# Side-chain swaps in a nanobody against the TipAS antibiotic-recognition domain

The target was a TipAS antibiotic-recognition domain-containing protein from Bacillota.

Target sequence: MDFKAFDTRKIDEYRKQAKEQWGQTPAWKEYEEKSKGRTKEDEKQLGNDIMQLFVEFGAMKEMDPASEEVQKQVAKLQQLITDTCYICTNEILFGLGQMYAAGGDFTTNIDAVGGEGTAVFSAEAIKIYCGK

Starting nanobody, numbered sequentially along the chain: QVQLQESGGGLVQAGGSLRLSCAASGISLYLYIIAWYRQTPGKQRERIAIILISGRIKYVDSVKGRFTISRDDAKNTMYLQMNSLIPEDTAVYYCNLRFPLMPDGAEFWGRGTQVTVSS

Structure prediction before any mutation:
Amino acid sequence: MDFKAFDTRKIDEYRKQAKEQWGQTPAWKEYEEKSKGRTKEDEKQLGNDIMQLFVEFGAMKEMDPASEEVQKQVAKLQQLITDTCYICTNEILFGLGQMYAAGGDFTTNIDAVGGEGTAVFSAEAIKIYCGK
Amino acid sequence: QVQLQESGGGLVQAGGSLRLSCAASGISLYLYIIAWYRQTPGKQRERIAIILISGRIKYVDSVKGRFTISRDDAKNTMYLQMNSLIPEDTAVYYCNLRFPLMPDGAEFWGRGTQVTVSS
């Protein structure tokens, strides 16, 4: 029995609850408003800035995730999201970290940018930053 | 509001080709992970092609070499070029976007387009 599929009803309910919690939040509405003001060039720059942040996280993988340098890197990610998308509270940021380390497409994308293990390292650093 | 509209499906003879399009409005595709899925009746929806934000492209084995995913950022549209079609490719095809800067992934689906491959 595949452990990820032991009860598909619970997985579907969790996804529905997560969408209801986040899809109607002020953060989603803020993102929609900020994206109206962005040019294609702004969006390319944002994408490059995100990729660069994860390149930098990847270069820190051998460091203590609680160290001042790594924690400053988490703050850079939070500030980038806040400046360009929506006010990224520690609650939201913690959720992003969990999503990044969940082993799906986001994990694969981050590790392709920063090297294997980057997503998990980033998530641990974020967890510490958010006081979890 | 975010809307995704697929087009280009239909009936095609085995060995033929189709090009599916998915036009996005309300968002720019550049920041999203974009993918094509397909679903046959009674089976789970299967992701068959994906473009990661890094630009890296992945396919499931059953379509490698026959299908090509691409995007045109100027038209805000993604594509699936489907060549050498076989009856097993018969399915409803869906485009999918996922945003990496929201915890729920801010996932969006098109309403789907039917592809039917006859022998």
């Amino acid at each position: 029995m595949d452990f990820k599929a032991f009860d598909t009803r619970k997985i579907d309910e969790y996804r529905k609850q997560a969408k209801e919690q986040w899809g109607q939040t002020p953060a989603w509405k803020e993102y929609e408003e900020k994206s109206k003001g962005r040019t294609k060039e702004d969006e390319k720059q944002l994408g490059n800035d995100i990729m660069q942040l994860f390149v930098e996280f990847g270069a820190m993988k051998e460091m203590d995730p609680a160290s001042e340098e790594v924690q400053k890197q988490v703050a850079k990610l939070q500030q980038l999201i806040t400046d360009t998308c929506y006010i990224c509270t520690n609650e939201i940021l913690f959720g992003l970290g969990q999503m990044y380390a969940a082993g799906g497409d986001f994990t694969t994308n981050i590790d392709a940018v920063g090297g294997e293990g980057t997503a998990v390292f980033s998530a641990e650093a974020i967890k510490i930053y958010c006081g979890k | 509001q975010v809307q995704l509209q697929e087009s280009g499906g239909g009936l095609v003879q085995a060995g033929g080709s189709l090009r599916l399009s998915c036009a996005a409005s309300g968002i720019s595709l550049y920041l999203y992970i974009i993918a094509w899925y397909r679903q046959t009746p009674g089976k789970q929806r299967e992701r068959i092609a994906i473009i990661l934000i890094s630009g890296r492209i992945k396919y499931v084995d059953s379509v490698k070499g026959r299908f090509t995913i691409s995007r045109d950022d100027a038209k805000n549209t993604m594509y699936l070029q489907m060549n050498s079609l076989i009856p097993e490719d018969t399915a409803v095809y869906y485009c999918n976007l996922r945003f990496p800067l929201m915890p729920d992934g801010a996932e969006f689906w098109g309403r789907g387009t039917q592809v039917t491959v006859s022998s």

All structures and effects on binding were computed rather than measured, with each variant judged by how a model scored its interface.

## R98K

The first swap, R98K in CDR3, was predicted to strengthen binding, and this variant became the parent sequence. Arginine had formed a salt bridge with target D105 and rested against target F106. Lysine preserved both interactions and also packed against D105. Its compact charged end may have fitted beside the aspartate better than the broad guanidinium group did.

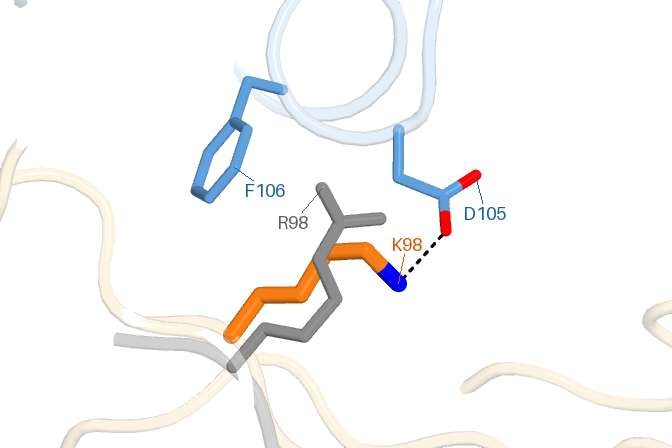
R98K beside target D105 and F106, with the old side chain in gray, the new one in orange and target residues in blue. Each close-up shows one of several predicted models, with close polar atoms joined by dashes; the discussion ignores those that don't recur across predictions.

## P103S

With P103S, further along CDR3, the modelled interaction got weaker, and proline was retained. Proline had lain against target I92 and L96, whereas serine touched G95 and L96. Although binder L52 gained a contact with target T108, a small polar residue was probably a poorer partner for this hydrophobic patch.

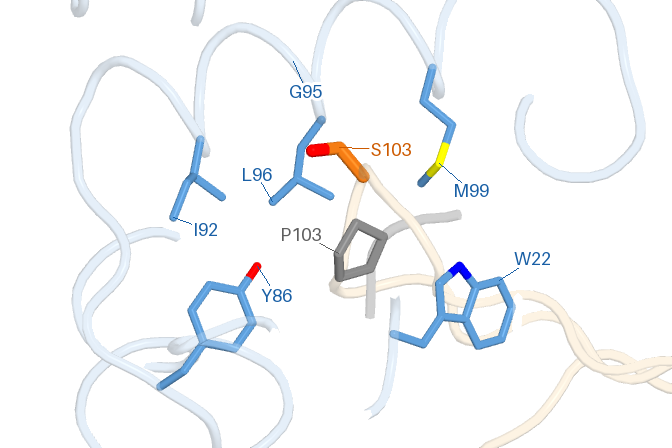
P103S with target residues including I92, G95 and L96.

## P103Y

The P103Y variant also scored below the parent sequence and was discarded. Tyrosine reached target G95, L96 and M99 but, like serine, missed I92. That both a small and a large replacement fell short suggested a role for the I92 contact or for proline's restraint of the loop backbone.

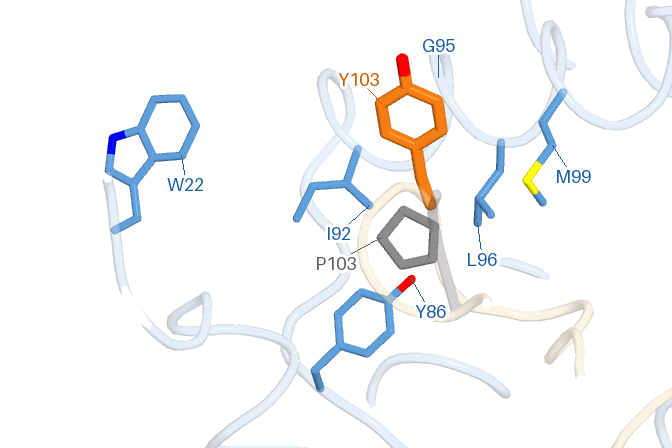
P103Y near target I92, G95, L96 and M99.

## L31R

In CDR1, L31R was predicted to weaken binding and was not kept. Leucine had packed against target E43 and L46. Arginine formed a salt bridge with E43 and a hydrogen bond with target Y31, but left L46 and approached the positively charged target R38. Binder S28 also lost its hydrogen bond to E43. Repulsion and lost contacts apparently outweighed the new polar interactions.

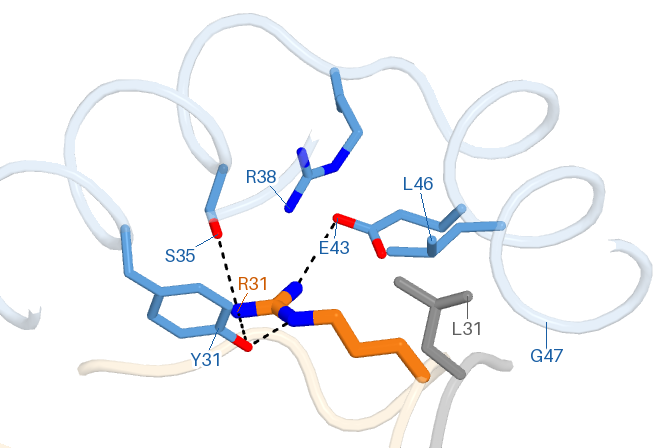
L31R among target Y31, R38, E43 and L46.

## A106G

The CDR3 swap A106G scored far above the parent sequence and was carried forward. Neither alanine nor glycine touched the target consistently, but the nanobody shifted its position. Binder F99 gained contact with target I50, binder P103 exchanged target L96 for Y86, and binder I50 parted from target D105. These changes did not clearly explain so large a gain; glycine may have allowed a loop conformation less accessible to alanine.

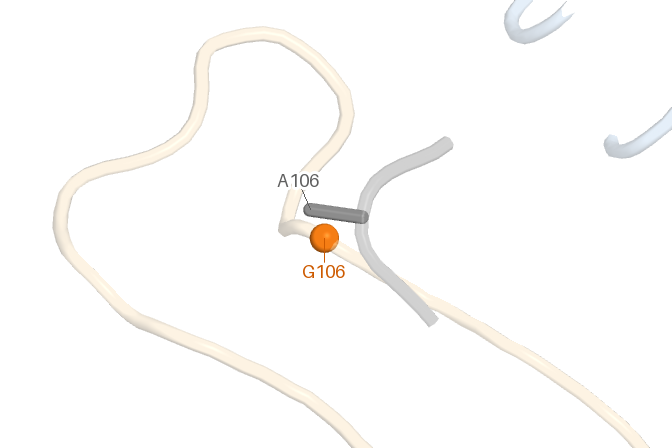
A106G, with no target residue near enough to be drawn.

## M102E

The variant carrying M102E in CDR3 was expected to be a far weaker binder, so methionine stayed. Its flexible, nonpolar side chain had lain among target W28, Y31 and Y86, while glutamate touched only W22. The nanobody moved, breaking hydrogen bonds from binder Y32 to target Y31 and from binder Y37 to target D105, and separating binder F99 from target I50. This aromatic cluster probably could not compensate a carboxylate for the loss of surrounding water.

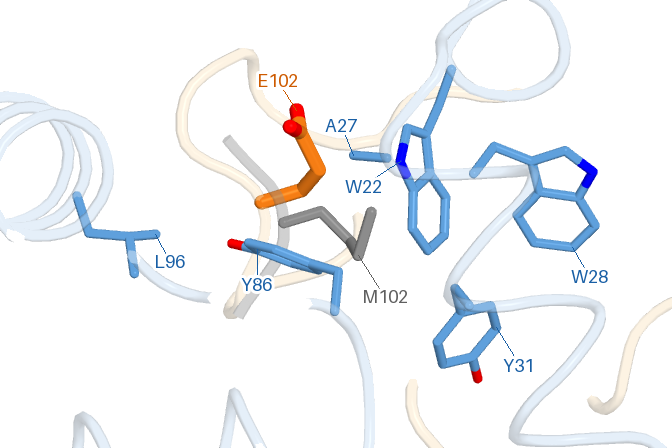
M102E with the target aromatics W22, W28, Y31 and Y86.

## L52N

In CDR2, L52N was inferior by the score and was set aside. Leucine had contacted target T108 and N109. Asparagine stayed against N109 and formed a hydrogen bond with it, but lost T108, and the backbone hydrogen bond between binder I53 and N109 disappeared. Leucine's nonpolar bulk may have helped to position its neighbour.

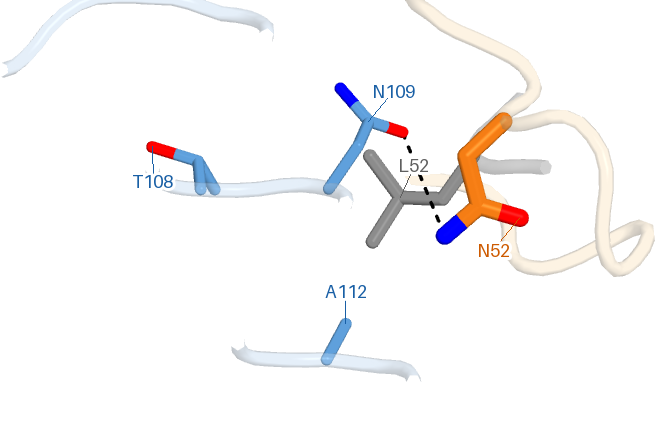
L52N next to target T108, N109 and A112.

## I53N

The adjacent CDR2 swap, I53N, made the modelled interaction stronger and entered the parent sequence. Asparagine kept isoleucine's packing and backbone hydrogen bond with target N109 and added a further hydrogen bond to it, a plausible source of the gain because amides can both donate and accept such bonds.

Elsewhere, binder I50, F99 and M102 gained contacts with target D105, W28 and A27, respectively. Binder Y32 lost its hydrogen bond to target Y31, and binder F99 and L101 lost contact with target I50 and C85, respectively.

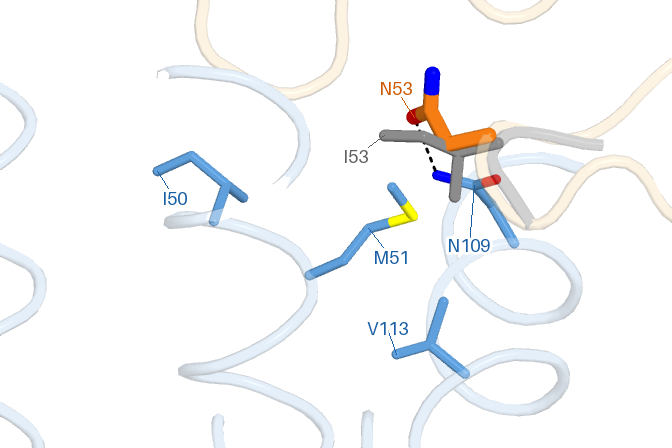
I53N with target I50, M51, N109 and V113.

## I50N

Another CDR2 swap, I50N, scored below the parent sequence and was dropped. Isoleucine had packed against target D105, which asparagine only grazed. Binder Y32 picked up a contact with target W28, while binder D104 lost one with target W22. The branched hydrocarbon seemed to fill the space beside D105 better, despite that residue's charge.

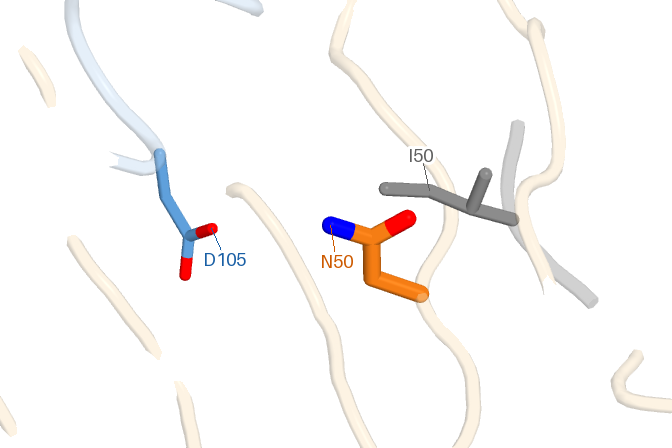
I50N beside target D105.

## F99Y

Binding was predicted to weaken with F99Y in CDR3, and phenylalanine remained. Its ring had touched target W28 and Y31, but tyrosine kept only Y31. Binder F108 also lost W28, although binder Y32 regained its hydrogen bond to target Y31. The added hydroxyl may have disturbed the aromatic packing around the tryptophan.

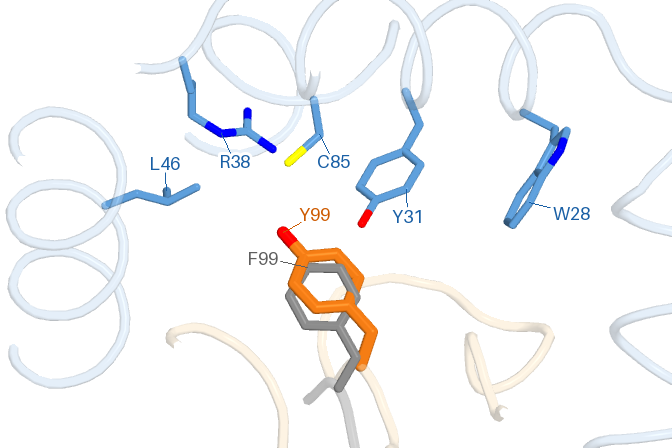
F99Y with target residues including W28 and Y31.

## K98A

The CDR3 variant K98A was far inferior by the score and was rejected. Alanine still touched target F106 but lost lysine's salt bridge and packing with D105. New contacts from binder I50 and K58 to target F3 did not compensate, which pointed to the charge pair as an important anchor.

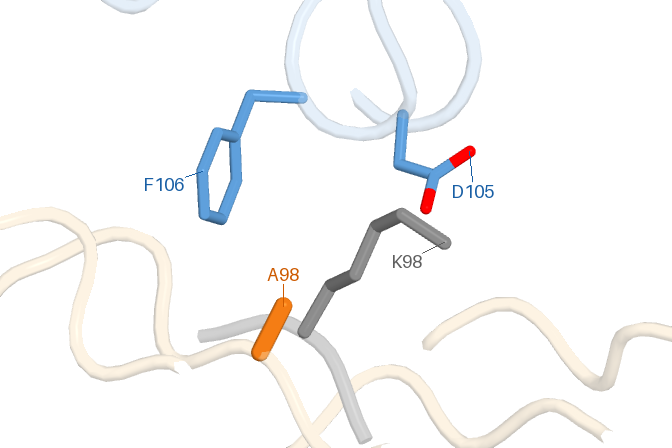
K98A alongside target D105 and F106.

## L52D

The modelled interaction became far weaker with L52D in CDR2, so leucine was again retained. Aspartate touched target N109 but not T108, and binder N53 lost its packing and hydrogen bonding with N109. Contacts gained by binder R56 with target V113 and by binder L101 with target C85 did not offset this. Both polar replacements at position 52 had thus unsettled the next residue, and aspartate's charge probably added a further cost.

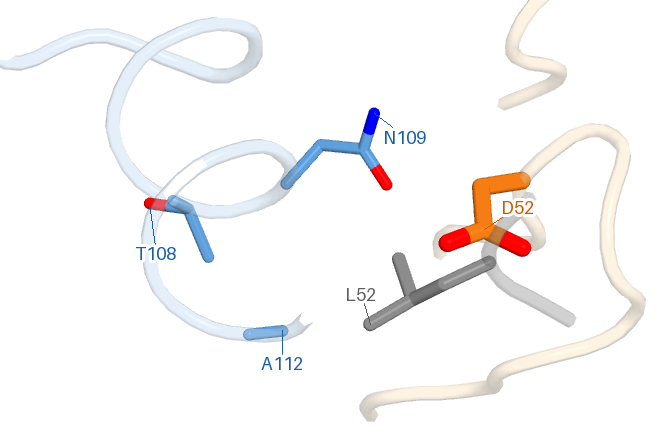
L52D near target T108, N109 and A112.

## K98Y

Tyrosine at CDR3 position 98, the K98Y swap, was predicted to weaken binding greatly and was not adopted. Like alanine, it kept target F106 and lost D105. Binder I33, N53 and F99 also lost packing against target F106, N109 and W28, respectively. Aromatic bulk appeared to be no substitute for a positive charge.

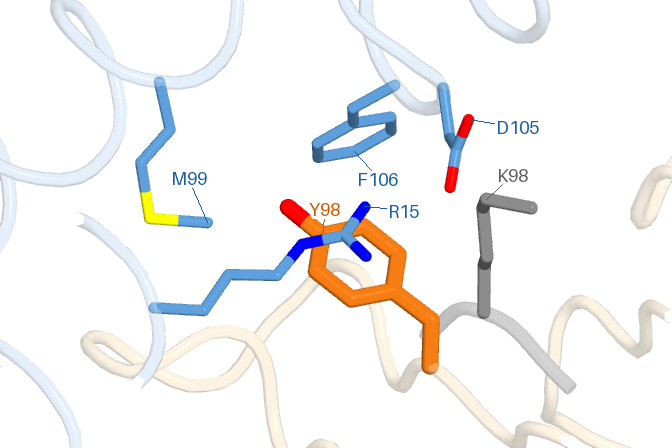
K98Y among target R15, M99, D105 and F106.

## L101I

The CDR3 variant L101I scored about level with the parent sequence, which was left unchanged. Isoleucine preserved leucine's packing against target I50 and I81 and its backbone hydrogen bond to Y86. It added packing with target C85 and Y86, while binder D104 lost target W22. This hydrophobic site seemed to accept either isomer.

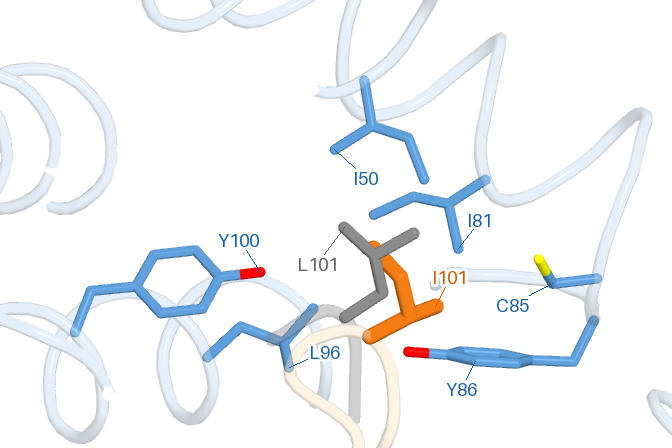
L101I with target I50, I81, C85 and Y86.

## K98R

Restoring the original CDR3 arginine through K98R gave a variant expected to be a weaker binder, and lysine was kept. Both residues packed against target D105 and F106 and formed the salt bridge, but arginine also lay close to target R15. Repulsion may have contributed, although this proximity had not appeared in the starting design. Of the residues tried here, lysine seemed to place a positive charge most favourably.

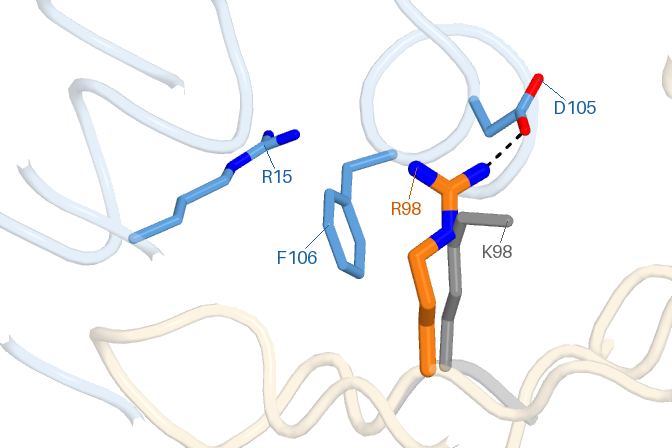
K98R with target R15, D105 and F106.

## The design carrying I53N, R98K and A106G

The best design combined these three swaps and scored far above the starting nanobody, with a confidently predicted interface.

Final sequence: QVQLQESGGGLVQAGGSLRLSCAASGISLYLYIIAWYRQTPGKQRERIAIILNSGRIKYVDSVKGRFTISRDDAKNTMYLQMNSLIPEDTAVYYCNLKFPLMPDGGEFWGRGTQVTVSS

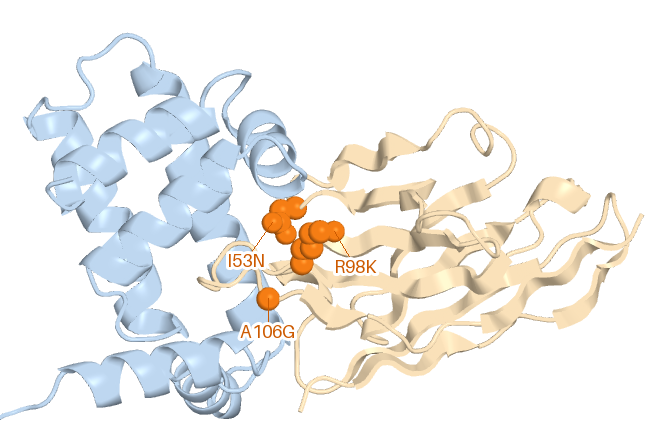
The final complex, with the target in pale blue, the binder in pale orange and side chains that differ from the start as orange spheres.

The predictions favoured a binder whose CDR3 met the target's aromatic and aliphatic surface with nonpolar side chains. This meant phenylalanine at 99 against target W28 and Y31, leucine or isoleucine at 101 against I50 and I81, methionine at 102 among W28, Y31 and Y86, and proline at 103 against I92. They also favoured lysine at 98, which joined framework R47 in pairing with target D105, and glycine at 106, probably for its backbone freedom. Outside CDR3, they preferred aliphatic residues at binder positions 31, 50 and 52, and an asparagine at 53 that could form hydrogen bonds with target N109.

The changes most strongly disfavoured were removing the positive charge at binder position 98 and placing an acidic residue at 52 or 102. The predictions also argued against replacing proline at 103, adding a hydroxyl at 99, or giving up nonpolar packing at 31, 50 or 52, even where a new hydrogen bond or salt bridge formed in exchange.